The starting design is a 94-residue minibinder that lays a four-stranded sheet against the KH-like domain of the GTPase Der from Bacillus licheniformis. All structures and binding effects described here are computed, and none has been measured.

Target sequence: MRVQTNILNDIIMDAVAMNPTPTHNGNRLKIYYATQVAVKPPTFVVFVNDPELMHFSYERFLENRIRDAFGFEGTPIRIFARARK

Starting binder sequence: SNDKIEISPAEVEIFGENQVGYFMAIVKREDKDLMKKIVNSVLEEYKDKDVERQMYAVPDGDDAIVVVALIGKEGVEKYIKEVRDKVEKRFLAQ

Here is the predicted structure of the unmutated complex.
């Protein structure tokens, strides 16, 4: 299943509003944009300021929000965090 | 005549057969709709290319970040660089 990108980004921004992104030493994870890059399995890339700030627990939180929003229950999905270069 | 704009370099990431090319334009909040209009106009020129065209605007304090992306199997690096340059030129010409 390929999801609509604007809906994906709205879901992610709503999730961040519900559960603020992690901080470490005064640096907060900032999520700029997300897009789907594959369908089998559904694979998403999230563009951020610093992927080291994307803790495993927060990554699973985002994964679960995406799974719940698009009905991927029981489906493996993949999420990658990437920095601007 | 708003001169405050920062447009990032175009960047490309490869995910299997697909490429994601993108850049970000940072503008004042009052210029968000103008930037979206310019981006949409430029992206329309690429409607017949084999790429998915995406834009997402996000608030950032007194500014807005407008993200522009192209997703496709080929040609993405060329197209996203062209789009970035056209967007910059048209915004600065305002």
């Amino acid at each position: 299943m390929r999801v609509q990108t604007n809906i994906l980004n709205d879901i992610i921004m709503d999730a961040v509003a519900m559960n603020p992104t992690p901080t470490h030493n005064g640096n907060r994870l900032k999520i700029y944009y997300a897009t789907q890059v594959a369908v089998k399995p559904p694979t998403f890339v999230v563009f951020v300021n610093d992927p080291e700030l994307m803790h495993f627990s927060y990554e699973r939180f985002l994964e679960n929000r995406i799974r719940d929003a698009f009905g991927f229950e029981g489906t493996p999905i993949r999420i990658f965090a990437r920095a601007r270069k | 005549s708003n001169d405050k704009i920062e447009i990032s370099p175009a960047e490309v990431e490869i995910f299997g057969e697909n490429q994601v090319g993108y850049f970000m334009a940072i503008v004042k909040r009052e210029d968000k709709d103008l930037m979206k209009k310019i981006v949409n106009s430029v992206l329309e020129e690429y409607k017949d290319k084999d790429v998915e065209r995406q834009m997402y605007a996000v608030p950032d304090g007194d500014d807005a970040i407008v993200v522009v992306a192209l997703i496709g199997k080929e040609g993405v690096e060329k197209y996203i660089k062209e789009v970035r340059d056209k967007v910059e030129k048209r915004f600065l010409a305002q």

Binder residues F15, V20, Y22, M24, I65, V67 and A69 cover a largely nonpolar surface that includes target Y32, Y33, V37 and F47. Binder Q54 hydrogen-bonds to target T5, Y33 and T35. Around this core, binder E13, E52 and D60 form salt bridges with target K85, R2 and K30, respectively. All mutations below are in the binder.

## Design 1: D3R/P9K

D3R/P9K comes out far ahead of the starting design in the prediction and becomes the running best. Neither loop position had a steady target contact, and afterwards only K9 grazes target K85. The pose shifts, however: binder E13 trades its salt bridge with target K85 for one with R82, and binder E6 pairs with target R84 as binder E11 leaves it. This new pairing may underlie the gain, which cannot be assigned to either mutation alone.

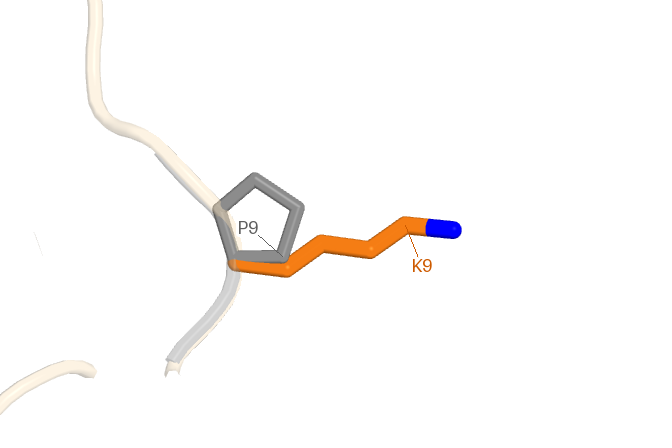
P9K with the old binder laid onto the new pose, old side chain gray and new orange; target residues, blue in other close-ups, are too distant to be drawn. Here and below, any dashes link polar atoms that lie close in one sampled model; the description keeps to bonds found in a majority of the models.

## Design 2: E6D/Y56N

Computed binding goes up with E6D/Y56N, and both mutations are carried forward. D6 keeps the salt bridge to target R84 and adds a backbone hydrogen bond to it. On strand 3, N56 still rests against target Y33, while its small amide also hydrogen-bonds to the backbone of target Y32. Either new bond could contribute.

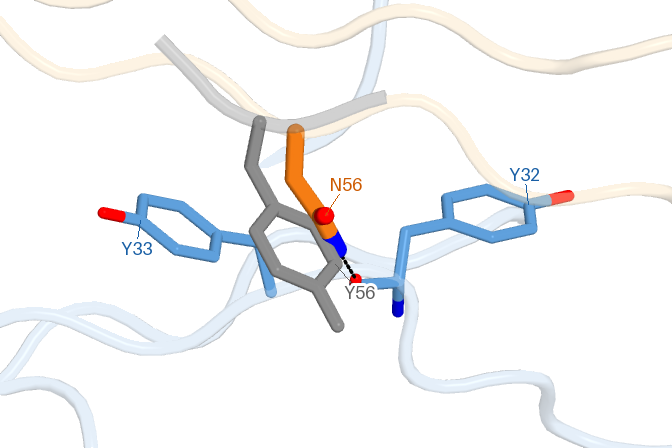
Y56N beside target Y32 and Y33.

## Design 3: V20T/D60I

V20T/D60I gives a large predicted loss and is dropped. In the running best, binder V20 touches target V37 and binder D60 pairs with target K30. The variant cannot be placed reliably, so the explanation is inferred: threonine brings a hydroxyl into a nonpolar contact, and isoleucine offers the lysine no countercharge.

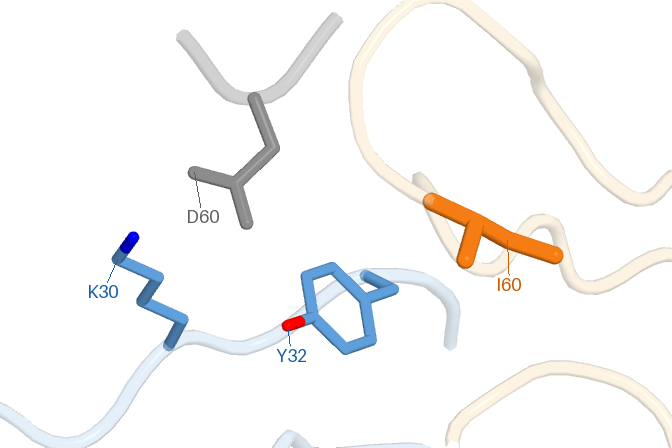
D60I laid onto the earlier pose, with target K30 and Y32.

## Design 4: I26K

I26K leaves computed binding about the same and is not kept. The strand 2 isoleucine lies against target R84, which the lysine only brushes, while binder M24 gains contact with target F47. Close packing at position 26 appears dispensable.

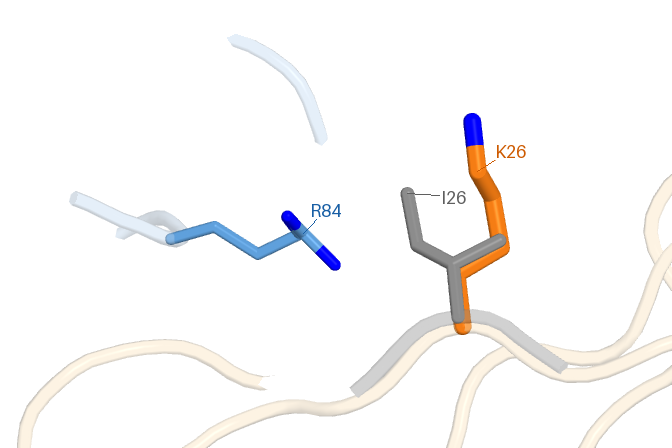
I26K beside target R84.

## Design 5: E52D

The predicted effect of E52D is neutral, and the running best stands. The shorter acid still forms the salt bridge with target R2, which may explain the tolerance. Binder Q54 loses its hydrogen bond to target T35 at no evident cost.

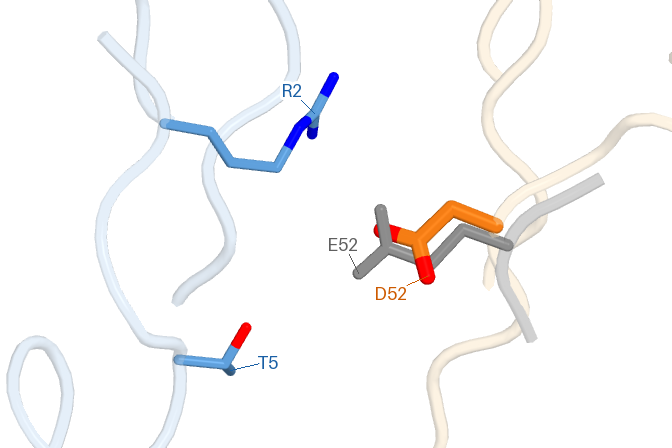
E52D with target R2 and T5.

## Design 6: M24A/Q54M

M24A/Q54M is predicted to bind far more weakly and is discarded. Binder M24 had nestled among target Y32, A83 and R84, and binder Q54 had hydrogen-bonded to target Y33 and T35. No dependable pose emerges for the variant. Alanine probably leaves a gap and methionine lacks the bonding amide, but their effects are not separated.

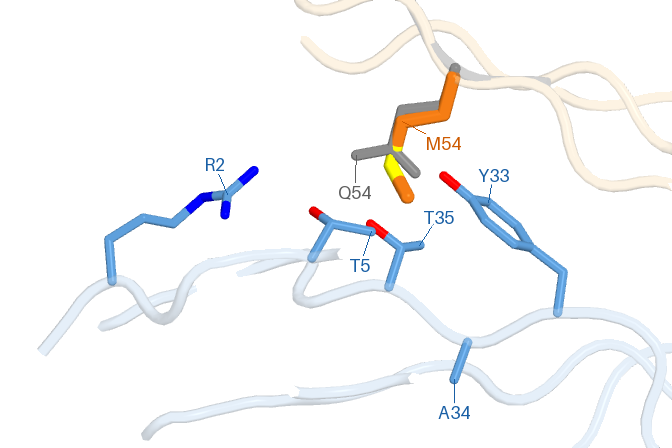
Q54M laid onto the earlier pose, with target R2, T5, Y33, A34 and T35.

## Design 7: E11G/E17D

E11G/E17D comes out level in the prediction and is not retained. G11 gives up contact with target K85, and D17, in a loop, no longer reaches target A38 or the V39 backbone. These contacts may matter little, or a new hydrogen bond from binder Y22 to the backbone of target A83 may compensate.

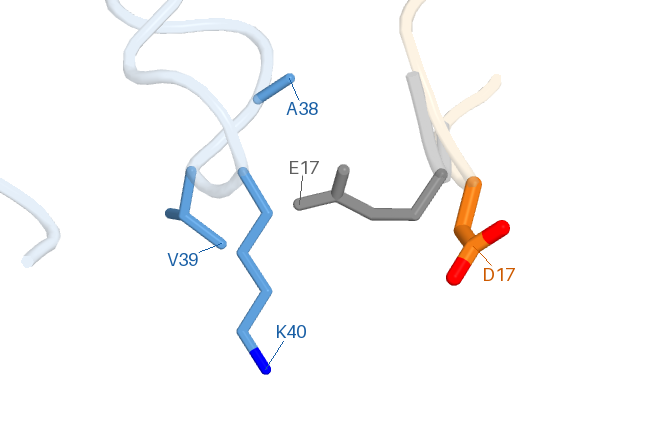
E17D near target A38, V39 and K40.

## Design 8: E11D/I71V

With E11D/I71V, computed binding goes down sharply, and the pair is set aside. D11 adds a salt bridge to target K85. On strand 4, V71 loses a glancing contact with target T35 but still skims Q36 and V37, while binder M24 exchanges target Y32 for F47. These modest changes do not explain so large a loss.

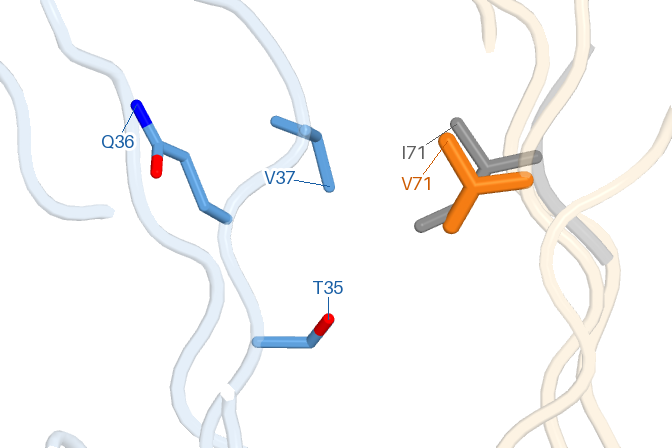
I71V with target T35, Q36 and V37.

## Design 9: E13F/M24R

E13F/M24R falls far behind the running best in the prediction and is dropped. Its placement on the target is uncertain. Phenylalanine cannot preserve the salt bridge from binder E13 to target R82, and arginine would put a positive charge where methionine lay against target R84. Either could be costly on this basic patch.

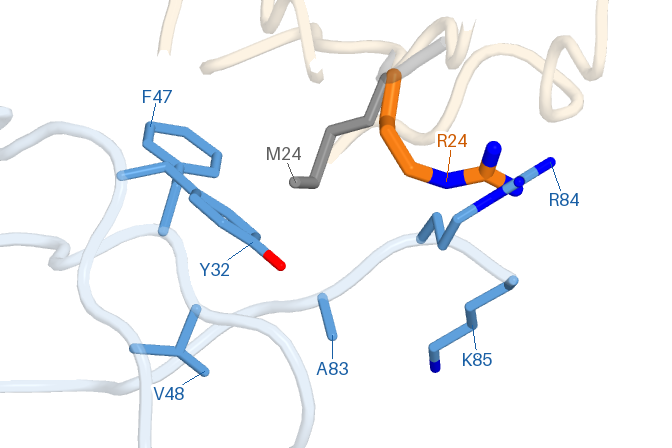
M24R laid onto the earlier pose, among target residues including Y32, F47, A83 and R84.

## Design 10: Q54I

Q54I is predicted to bind about as tightly as the running best and is not adopted. Isoleucine stays against target Y33 but loses the hydrogen bonds to Y33 and T35, and nearby packing rearranges. Those bonds therefore seem optional, which hints that their removal alone does not explain design 6.

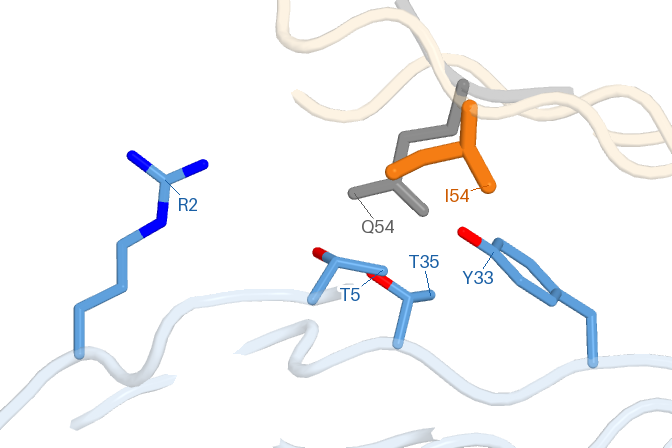
Q54I with target R2, T5, Y33 and T35.

## Design 11: S8Q/D60W

The predicted effect of S8Q/D60W is strongly negative, so neither mutation is kept. Binder S8 had touched target R84, and binder D60 had paired with target K30; the variant has no trustworthy pose. As in design 3, the acid at position 60 is removed, although added bulk at either site could also be responsible.

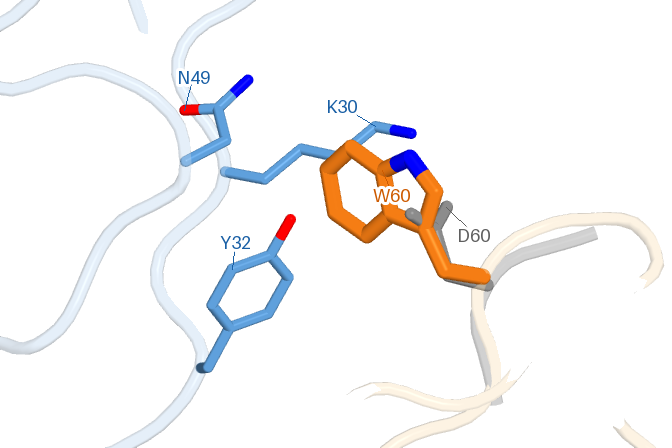
D60W laid onto the earlier pose, with target K30, Y32 and N49.

## Design 12: E13Q/N18Y

E13Q/N18Y brings a large predicted loss and is discarded. Its contacts cannot be modelled with confidence. Glutamine lacks the charge that binder E13 presents to target R82, and tyrosine may not fit where binder N18 hydrogen-bonds to the backbone of target V37.

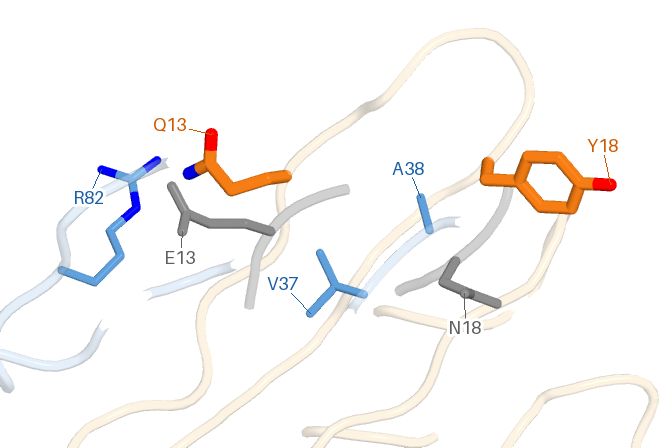
E13Q and N18Y with target V37, A38 and R82.

## Design 13: A69V

A69V is predicted to bind more tightly and becomes the running best. The strand 4 alanine scarcely reached target F47, whereas valine sits against both Y33 and F47 of the target. Binder M24 also gains contact with that phenylalanine. Valine suits a strand, and its extra methyl groups probably fill spare room beside the aromatic rings.

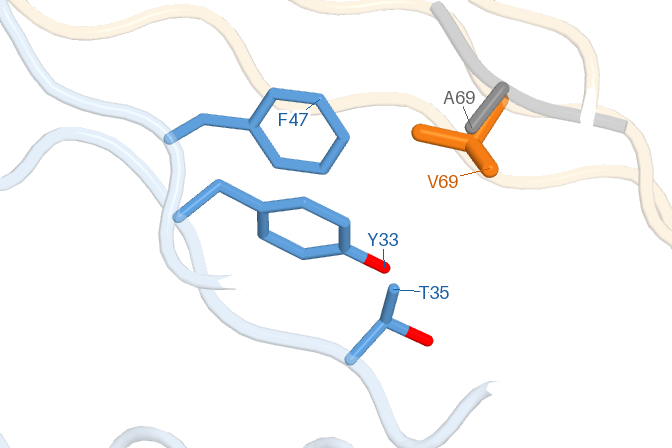
A69V with target Y33, T35 and F47.

## Design 14: D6Y/D60E

Computed binding holds steady with D6Y/D60E, which is not carried forward. Y6 loses the salt bridge to target R84 but leans on that residue and hydrogen-bonds to the backbone of target K85. E60 keeps the salt bridge to target K30 and adds packing and a hydrogen bond with target Y32. The changes may offset each other, or each may be neutral.

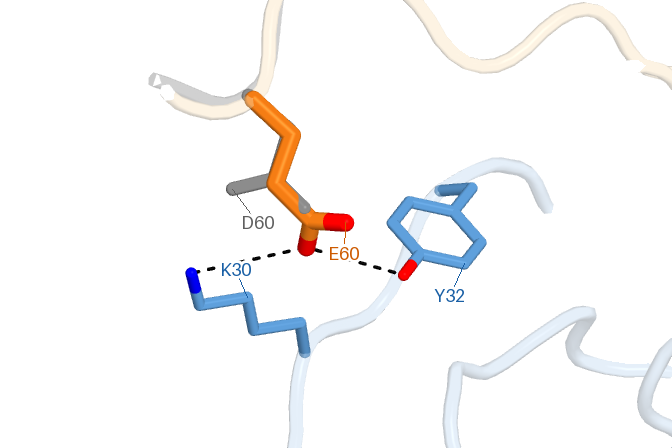
D60E beside target K30 and Y32.

## Design 15: Y22W

Y22W gives neither a predicted gain nor a loss, and tyrosine stays. Tryptophan meets the same target residues, F47 and R82, while binder E13 loses its packing against that arginine. The larger ring seems to fit without net benefit.

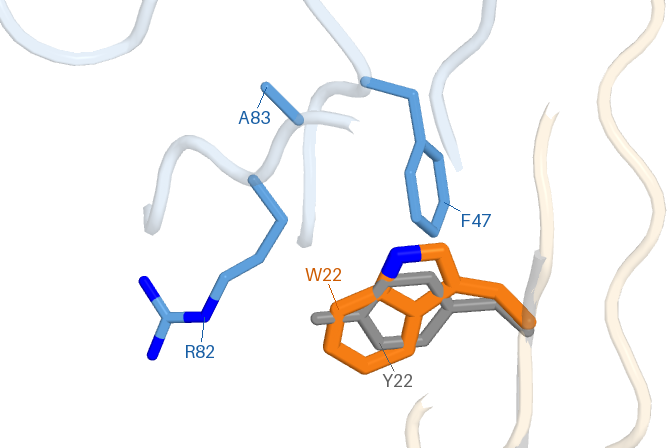
Y22W with target F47, R82 and A83.

## Design 16: Y22W/M24F

Y22W/M24F comes out about even with the running best in the prediction and is not kept. W22 behaves as before, and F24 retains contact with target F47, A83 and R84 but not Y32. Binder D6 loses its backbone hydrogen bond to target R84. Position 24 apparently accepts another large nonpolar side chain.

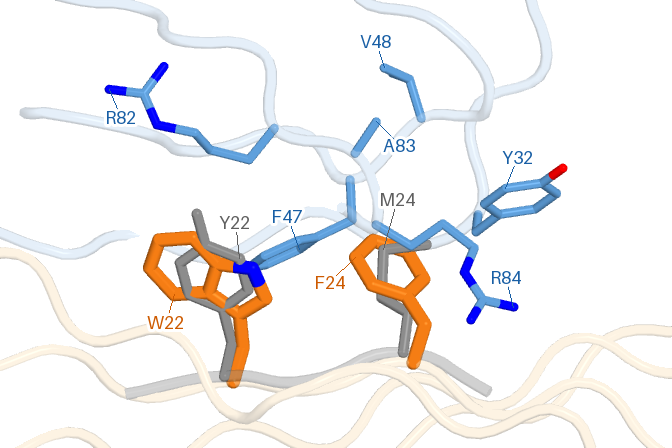
Y22W and M24F among target residues including Y32, F47, R82 and R84.

## Design 17: F15L/M24F

F15L/M24F has little predicted effect, leaving the running best in place. L15 keeps contact with target V37 and F80 but loses T43 and V45, while F24 reaches the same target residues as methionine. Small changes elsewhere, including new contacts from binder E17 to target A38 and V39, may balance the reduced coverage.

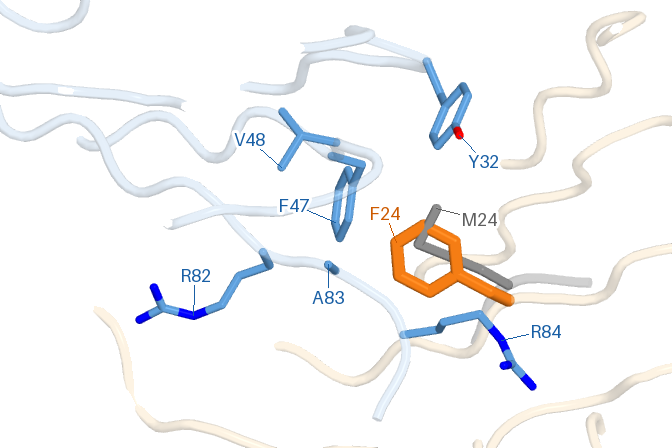
M24F among target residues including Y32, F47, A83 and R84.

## Design 18: D6E

D6E, which restores the starting residue, leaves computed binding essentially unchanged and is not adopted. The salt bridge to target R84 persists without the backbone hydrogen bond. This suggests that Y56N supplied most of the gain in design 2, although the background now also contains A69V.

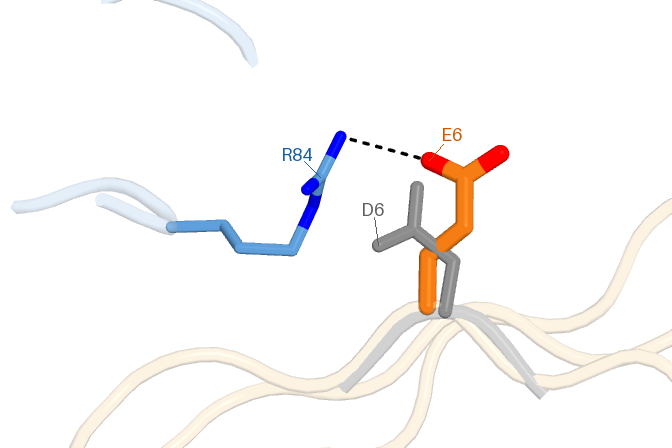
D6E beside target R84.

## Overall best

Design 13, carrying D3R/E6D/P9K/Y56N/A69V, is the best of the series. It comes out far ahead of the start in the prediction, with a confidently modelled interface.

Final binder sequence: SNRKIDISKAEVEIFGENQVGYFMAIVKREDKDLMKKIVNSVLEEYKDKDVERQMNAVPDGDDAIVVVVLIGKEGVEKYIKEVRDKVEKRFLAQ

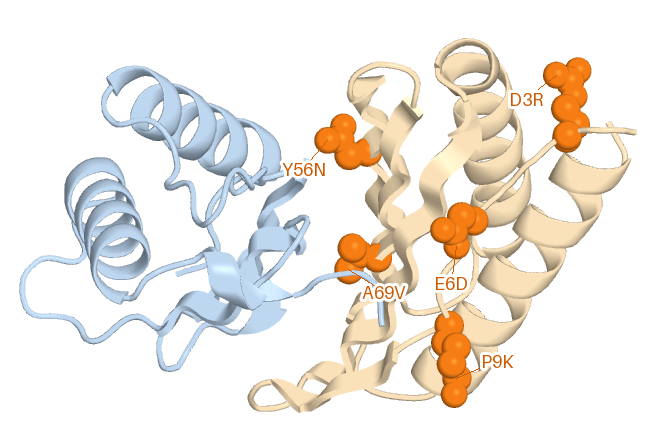
The final complex, with the target pale blue, the binder pale orange and side chains that differ from the start as orange spheres.

## What the predictions favor

The predictions favor a nonpolar sheet face over target Y32, Y33, V37 and F47, built from binder positions 15, 20, 22, 24, 58, 65, 67 and 69. Valine is preferred to alanine at 69. Tyrosine or tryptophan serves at 22, methionine or phenylalanine at 24, and leucine can replace phenylalanine at 15, at least alongside M24F. Asparagines at binder positions 18 and 56 supply hydrogen bonds to the target backbone.

At the rim, the favored designs place acids at binder positions 13, 52 and 60, opposite target R82, R2 and K30, and either acid serves at 52 or 60. They also carry the binder loop pair R3 and K9, which seems to act indirectly through the pose. Binder positions 6, 26 and 54 tolerate some change in chemistry.

The changes to avoid are removing the charge at binder position 13 or 60, making position 24 tiny or positive, and combining E11D with I71V. Every large predicted loss comes from a double mutation, so the warnings about individual positions remain inferences.